Side-chain changes in an antibody Fv modelled against the toxin HicA

HicA is the toxin of the bacterial HicAB toxin–antitoxin system. The target was the following sequence, which may represent only one domain of the protein: MPKLPILKPKDAIKRFQKLGFVKDRQTGSHVILYHMKTKQRATIPLHLKDLPKGTLKAILNQTGISVEEFISV

The site on HicA combined two helical stretches with nearby strand and loop residues and the N-terminus, and it presented both charged and nonpolar side chains. The binder was an antibody Fv, whose heavy and light variable domains began as follows: VH: EVQLVQSGAEVKKPGSSVKVSCKASGGTFSNFAFSWVRQAPGQGLEWMGVIFLIYIATNYAQKFQGRVTITADESTSTAYMELSSLRSEDTAVYYCARGHTKRQPIFYWGQGTLVTVSS VL: NFMLTQPHSVSESPGKTVTISCTRSSGDDDIPGVQWYQQRPGSAPTTVIYENNKRPSGVPDRFSGSIDSSSNSASLTISGLKTEDEADYYCQSIDISAGSKVFGGGTKLTVL

Modelled complex:
């Protein structure tokens, strides 16, 4: 299984956008991304310098995105 | 059984475009990623890009950005690669490849399509 | 922005063992997920190793893969060499920063 990189929130958002997610809304501490076709939602915390790998893994699990798909964009 | 059957060989003029097809069987077409990889005569394998059908999302190698377009037609279970502004160095065998699962986007390979660009 | 370097050719006698190296030009972490492909002359590639060391169904267990982080490299090992193993072998990994697949330059294996 390939390893997840350490990413800043903005870099993670970019990868989700390459996978077809669009920004739905932003609160003071999170961005909410939405995919129109799959109906999946990703919530990305903004207040961290780097996303913990456990947090990113949880988001991928919730959206059904594999690590391989995520690192291939 | 997984099969990827590609369109036949093509001869093209410089400056033109080519569109290669890859008809897939085995499994639900839209569950997979499809990659395109080329091989110039006597040379190695070169990755061109991928389409993730679940997301309708593409990613292209920087070298081909702006010249390559990867698409798919779910009704015919066919992936396509179009390469524009052809040059003689684009002469190669073009392979499509399908993932084993969504965790492996390059696993099963098509038979290859020779594209010759000559003046 | 990295390259995967393989020897241009290797040769060994039937029944012996050969190891084909795949060295990443840069990177300060473990080489991410390595696949190996076999390509016989005139044929499309086939997958012989995926996820560093896993064999697809139908690939003999004399094919094995490994990663060596200290040398920033991966290896394909083929034991009990047979003449049908004569082929070109390519390693492949991913440049995570670009989301791009990167192939090694290929190694011609001669069995004689």
């Amino acid at each position: 299984m390939p390893k997840l990189p350490i990413l800043k929130p903005k870099d993670a958002i970019k990868r989700f956008q390459k996978l077809g997610f669009v920004k739905d809304r932003q609160t003071g501490s999170h961005v909410i991304l939405y995919h129109m076709k799959t109906k999946q939602r990703a919530t990305i915390p903004l207040h961290l310098k780097d996303l913990p790998k456990g947090t990113l893994k949880a988001i991928l699990n919730q959206t059904g995105i594999s690590v391989e798909e995520f690192i291939s964009v | 059984e997984v099969q990827l059957v590609q369109s036949g060989a093509e001869v093209k003029k410089p400056g033109s475009s080519v569109k290669v097809s890859c008809k897939a069987s085995g499994g639900t077409f839209s569950n997979f990623a499809f990659s395109w990889v080329r091989q110039a005569p006597g040379q190695g394998l070169e990755w061109m890009g991928v389409i993730f059908l679940i997301y309708i999302a593409t990613n292209y190698a920087q070298k081909f950005q702006g010249r390559v377009t990867i698409t798919a037609d779910e009704s015919t279970s066919t992936a396509y690669m179009e390469l524009s502004s052809l040059r003689s160095e684009d002469t190669a065998v073009y392979y499509c490849a399908r993932g084993h699962t969504k965790r492996q986007p390059i696993f099963y390979w098509g038979q290859g399509t020779l594209v010759t660009v000559s003046s | 922005n990295f390259m995967l370097t393989q020897p241009h050719s290797v040769s060994e006698s039937p029944g012996k063992t050969v190891t084909i190296s795949c060295t990443r030009s840069s990177g300060d972490d473990d080489i991410p997920g390595v696949q190996w492909y076999q390509q016989r002359p005139g044929s499309a590639p086939t997958t012989v190793i995926y996820e560093n060391n896993k064999r697809p169904s139908g690939v003999p267990d004399r094919f094995s893969g490994s990663i060596d982080s200290s040398s920033n490299s991966a290896s394909l090992t083929i034991s009990g060499l047979k003449t049908e193993d004569e082929a070109d072998y390519y390693c492949q990994s991913i440049d995570i920063s670009a989301g791009s697949k990167v192939f090694g330059g290929g190694t011609k294996l001669t069995v004689l």

All structures and contacts described here were computed, and every verdict on binding came from a prediction rather than a measurement. Residues are numbered sequentially along each chain, not by an antibody numbering scheme. Each variant carried a single change and was compared with the baseline, the best design up to that point, which at first was the starting Fv.

Light G99→M, in CDR-L3, ranked far worse than the baseline. The glycine had only grazed target I71, S72 and V73, and with methionine in its place the Fv could not be positioned reliably on the target. A glycine can matter because it takes up so little room, or because it permits backbone angles that other residues resist. Either property could have been lost here, and the change was not kept.

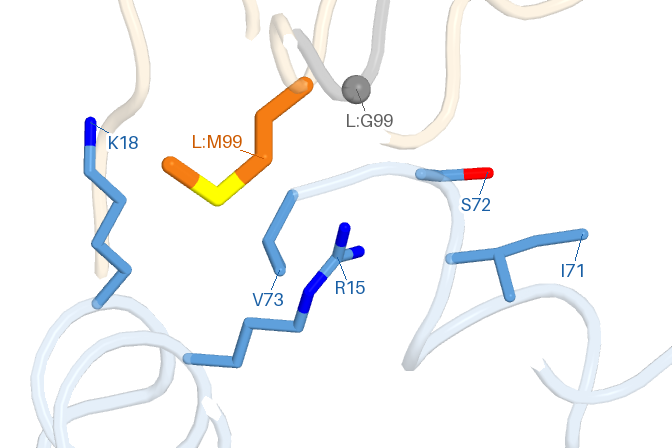
Light G99→M is shown with target R15, K18, I71, S72 and V73, with the old side chain in gray, the new one in orange and the target's residues in blue. The close-ups each come from a single predicted structure, whose polar contacts are dashed; only those that persist from model to model count as bonds in the text.

With heavy N59→D, in CDR-H2, the Fv was expected to be a much weaker binder. The asparagine had made a hydrogen bond to the backbone of target S72 and rested against target V73, whereas the variant gave no dependable model of the complex. Aspartate has nearly the same shape, but it is negatively charged and lacks the amide that donates hydrogen bonds. The position probably needed that donor, or could not accept a charge beside the target's last residues. The asparagine stayed.

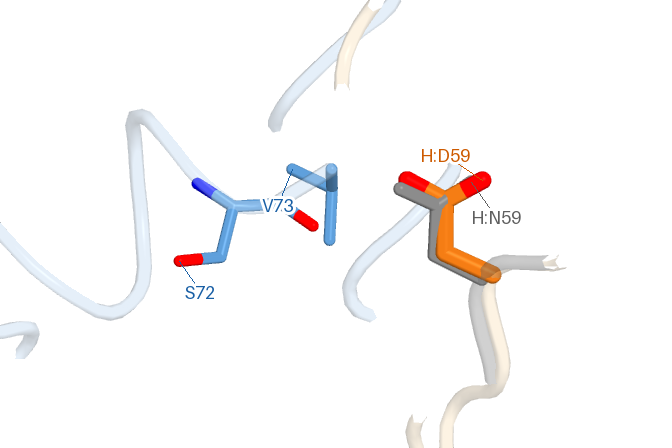
Heavy N59→D is shown near target S72 and V73, with the variant laid onto the baseline's pose.

Heavy F52→Y, also in CDR-H2, ranked far below the baseline. The phenylalanine ring had lain against target E69 and S72, on the helix near the C-terminus. Tyrosine adds only a hydroxyl, yet no convincing bound arrangement emerged for it. The hydroxyl may have lacked room, or it may have been shielded from water without finding a hydrogen-bond partner. The change was dropped.

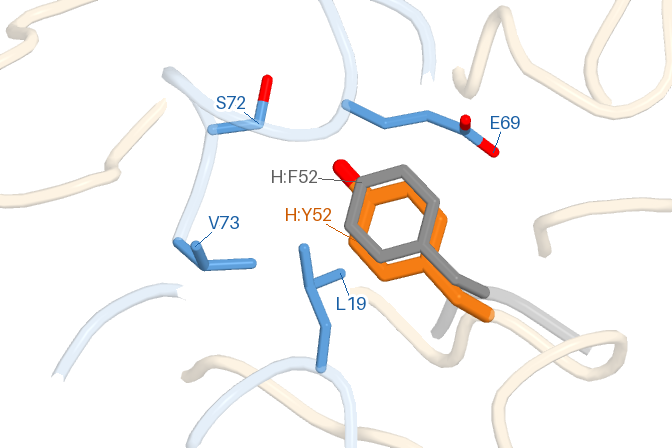
Heavy F52→Y is shown with target L19, E69, S72 and V73.

The variant carrying light I96→E, in CDR-L3, ranked worse and was set aside. The isoleucine had packed against target P5 and I71 and made a backbone hydrogen bond to target R15. The glutamate complex was too uncertain for its contacts to be read. Although an acid might seem a good neighbour for an arginine, the side chain here had been touching nonpolar residues, and a carboxylate was probably a poor match for them.

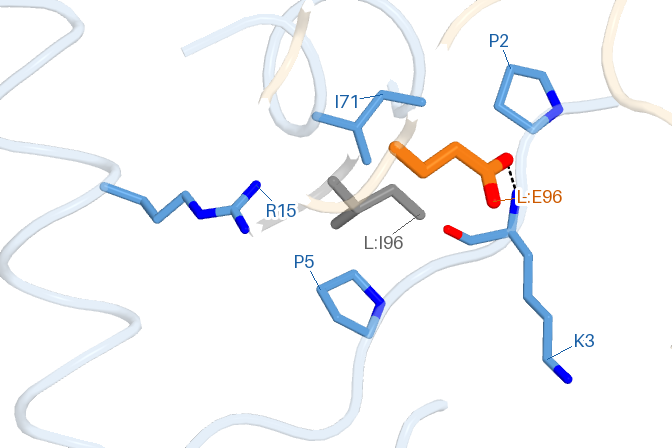
Light I96→E is shown among target P2, K3, P5, R15 and I71.

Heavy Y55→T, in CDR-H2, was expected to give a far weaker binder. The tyrosine had reached across the site, packing against target L19, H35, T38, I65 and E69. It had also made a backbone hydrogen bond to target H35 and a hydrogen bond to target E69. The threonine variant had no trustworthy placement. Threonine retains a hydroxyl, but it was presumably too short to fill the space of the ring or to reach the same partner. The baseline kept its tyrosine.

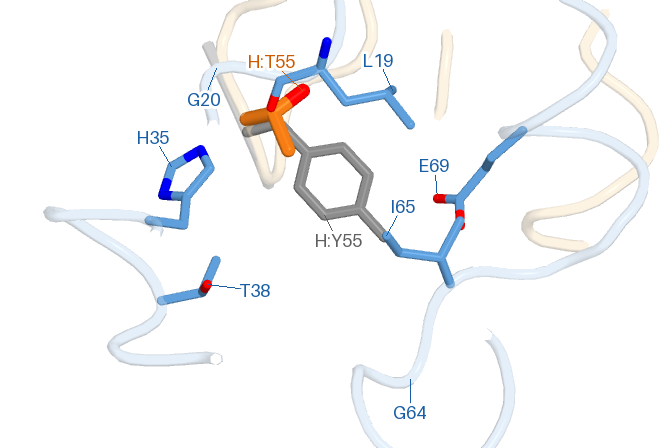
Heavy Y55→T is shown laid onto the baseline's pose, with target residues including L19, H35, T38, I65 and E69.

Heavy Q104→N, in CDR-H3, left the ranking about where it was. The glutamine had only brushed target E68, and the shorter asparagine did the same. Nearby, heavy K102 gained a salt bridge with target E69, but this brought no evident benefit. The length of this amide side chain seemed to matter little, and the baseline was retained.

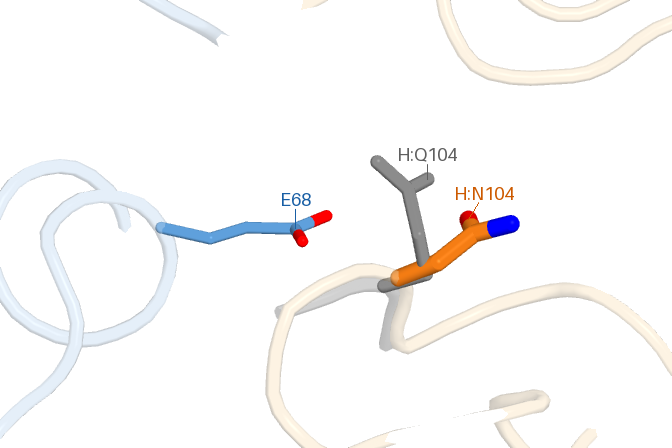
Heavy Q104→N is shown beside target E68.

At the adjacent position, heavy R103→Q ranked about level with the baseline. The arginine had made glancing contact with target M1, S66 and E68, and the glutamine still skimmed the last two. Heavy P105 ceased to pack against target E68. Removing a positive charge near a glutamate might have been costly, but the arginine had formed no steady salt bridge, which probably explains why it was dispensable. The change was not carried forward.

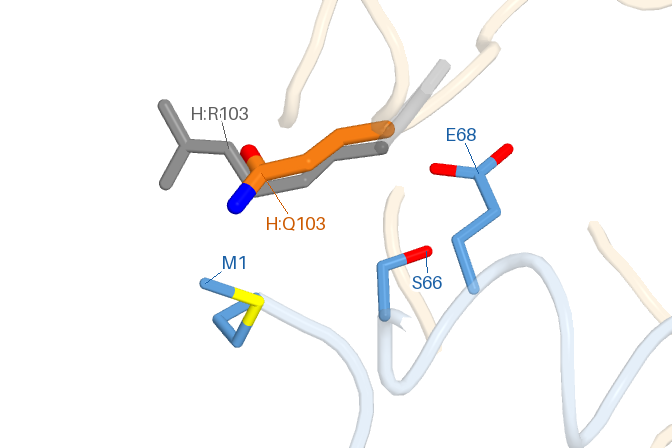
Heavy R103→Q is shown with target M1, S66 and E68.

An Fv with heavy I54→Q, in CDR-H2, was expected to bind about as well as the baseline. The isoleucine had sat at the fringe of target K37 and T38, and the glutamine touched these and target E69 just as lightly. That a polar side chain could replace a nonpolar one with so little effect suggested a position largely open to solvent. The isoleucine remained.

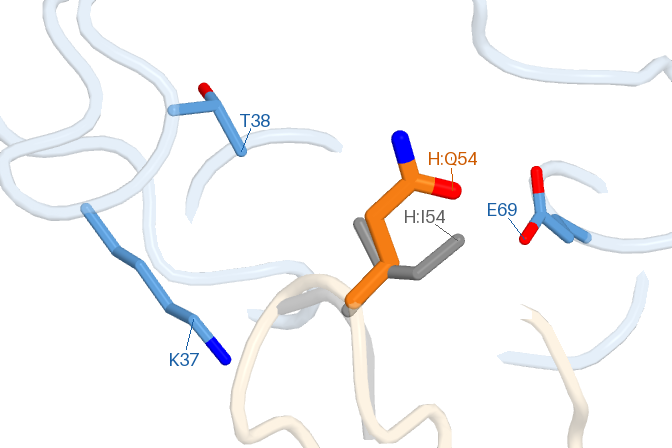
Heavy I54→Q is shown near target K37, T38 and E69.

Heavy F52→K ranked much worse and was rejected. Where the phenylalanine had packed against target E69 and S72, the lysine yielded no reliable complex. In principle lysine could have paired with target E69, but an opposite charge nearby does not ensure a useful salt bridge. The cost of drawing a charged group out of water, together with the loss of the ring's packing, probably outweighed any attraction.

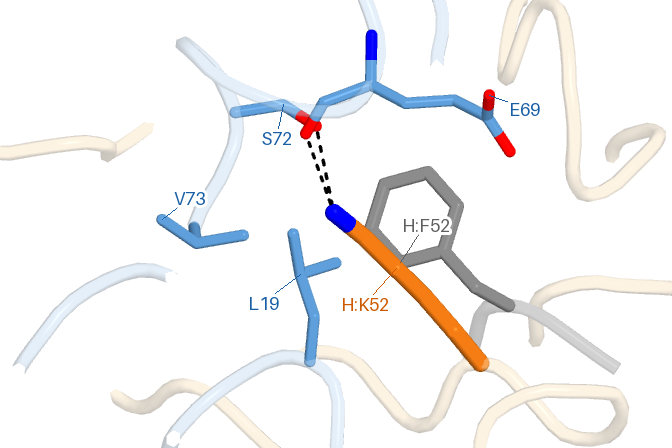
Heavy F52→K is shown alongside target L19, E69, S72 and V73.

For heavy F52→H, the expectation was a far weaker binder. The model was too doubtful to show whether any packing against target E69 and S72 survived. Histidine preserves a flat aromatic ring but places polar nitrogens in it. Taken with the tyrosine and lysine results, this suggested that a ring was not sufficient and that the position disfavored polar groups. The starting Fv was still the baseline.

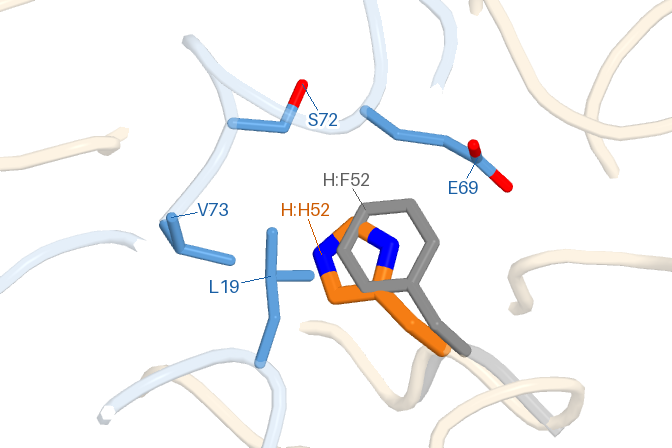
Heavy F52→H is shown near target L19, E69, S72 and V73.

Heavy G99→F, in CDR-H3, ranked better and became the new baseline. This glycine had made no lasting contact with the target, whereas the phenylalanine packed against target E68. A glutamate has methylene groups beneath its charged tip, and these can offer a surface to a ring. Elsewhere, heavy I54 gained a backbone hydrogen bond to target K37, heavy T101 a hydrogen bond to target E69, and heavy K102 a salt bridge with that same glutamate, while heavy P105 lost its packing against target E68. The ring may have both filled a gap and steadied the loops, although the two effects could not be separated.

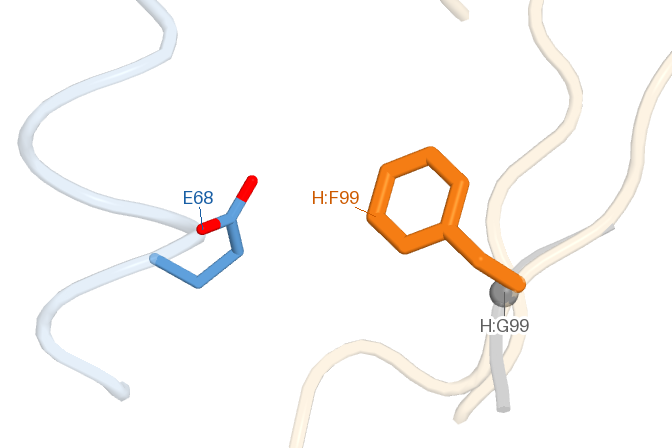
Heavy G99→F is shown beside target E68.

Made on that background, heavy A57→Y in CDR-H2 ranked far worse. The alanine's methyl group had fitted against target L19, and with tyrosine the Fv no longer settled into a credible position. The likely cause was crowding, since a methyl group that already reaches the target may leave no space for a ring. The alanine was kept.

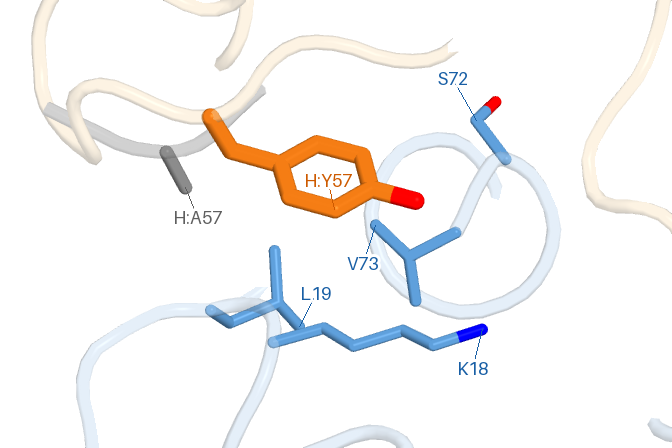
Heavy A57→Y is shown with target K18, L19, S72 and V73.

Heavy F52→L was expected to make a stronger binder, and it joined heavy F99 in the baseline. The leucine packed against target E69 and S72, as the phenylalanine had. Heavy P105 regained its contact with target E68, while light I94 lost its packing against target S72 and light I96 its packing against target I71. These contacts alone did not explain the gain. The series at this position was consistent with a tight nonpolar space that suited leucine, accepted phenylalanine and disfavored tyrosine, lysine and histidine, though only leucine among the replacements was tried alongside heavy F99.

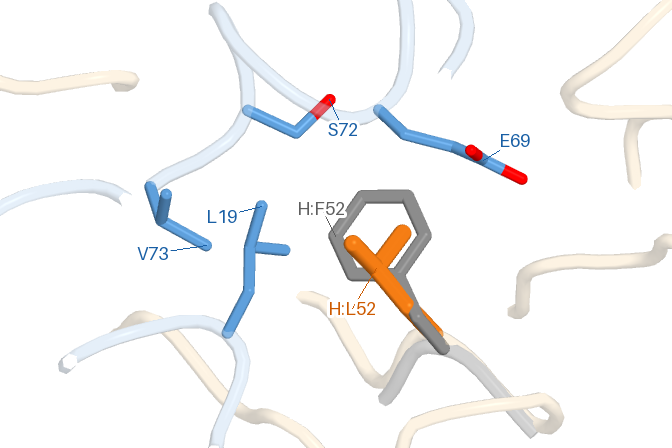
Heavy F52→L is shown among target L19, E69, S72 and V73.

One residue along, heavy L53→P ranked better and was adopted. Both the leucine and the proline made a backbone hydrogen bond to target K37. No contact was gained, and the variant lost both the packing of heavy L52 against target S72 and a salt bridge between heavy E74, in the framework, and target K37. The contacts therefore did not account for the result. Proline restricts the backbone, so it may have held CDR-H2 in a shape suited to the site.

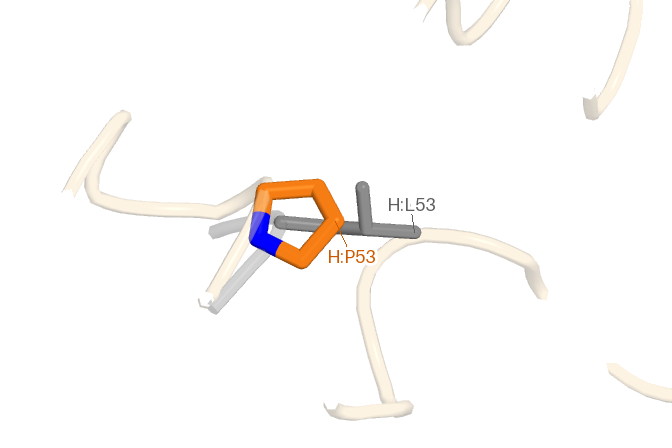
Heavy L53→P is shown in close-up, with no target residue near enough to be drawn.

Heavy I56→G, in the same loop, made little difference to the ranking and was not taken up. The isoleucine had leaned on target K37, and the glycine made no consistent contact. That packing apparently contributed little, perhaps because it involved a flexible surface lysine.

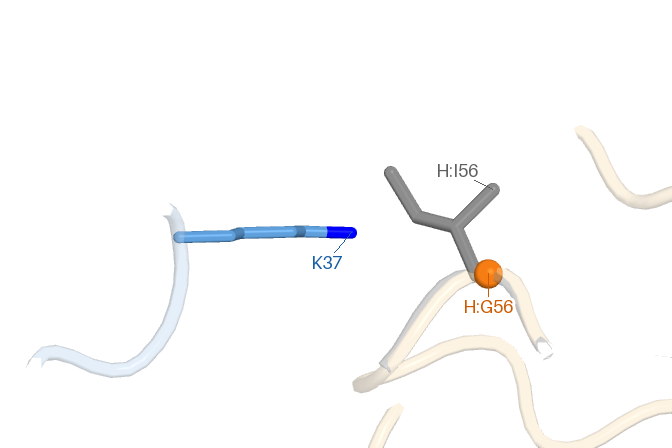
Heavy I56→G is shown beside target K37.

The best design of the series thus carried heavy G99→F, heavy F52→L and heavy L53→P, with the light chain unaltered. It ranked far better than the starting Fv, and its interface was predicted with confidence. Its sequence was: VH: EVQLVQSGAEVKKPGSSVKVSCKASGGTFSNFAFSWVRQAPGQGLEWMGVILPIYIATNYAQKFQGRVTITADESTSTAYMELSSLRSEDTAVYYCARFHTKRQPIFYWGQGTLVTVSS VL: NFMLTQPHSVSESPGKTVTISCTRSSGDDDIPGVQWYQQRPGSAPTTVIYENNKRPSGVPDRFSGSIDSSSNSASLTISGLKTEDEADYYCQSIDISAGSKVFGGGTKLTVL

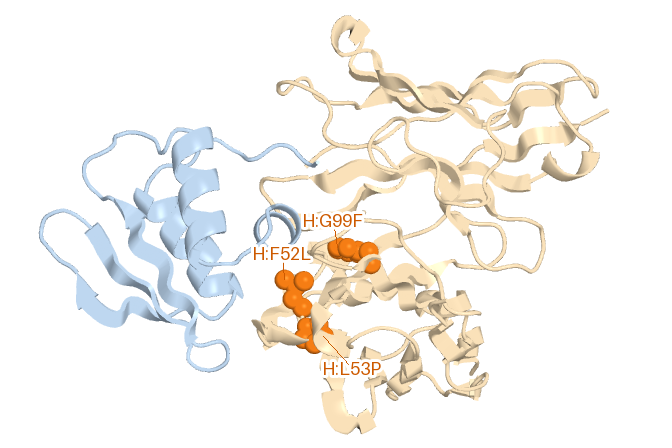
The whole final complex is shown with the target in pale blue, the binder in pale orange and the side chains that differ from the start as orange spheres.

Taken together, the predictions favored a binder that fitted CDR-H2 closely to HicA. They called for tyrosine at heavy 55, lying among target L19, H35, T38 and I65 and hydrogen bonding to target E69. Around it they favored a nonpolar side chain at heavy 52, with leucine the best of those tried, proline at heavy 53, a small residue at heavy 57 against target L19, and a neutral amide at heavy 59, which in the final model hydrogen bonded to target K18 and the backbone of target S72. In CDR-H3 they favored phenylalanine over glycine at heavy 99, against target E68, while heavy T101 and K102, which were never varied, supplied polar partners for target E69. On the light chain they preferred a nonpolar residue at light 96, beside target P5, and glycine at light 99.

Heavy 54, 56, 103 and 104 each tolerated the one change tried there. The changes to avoid, according to the predictions, were polar or charged groups at heavy 52, acids at heavy 59 or light 96, extra bulk at heavy 57 or light 99, and loss of the large ring at heavy 55. Added bulk was favored where a residue had not yet reached the target, and disfavored where a small one already touched it.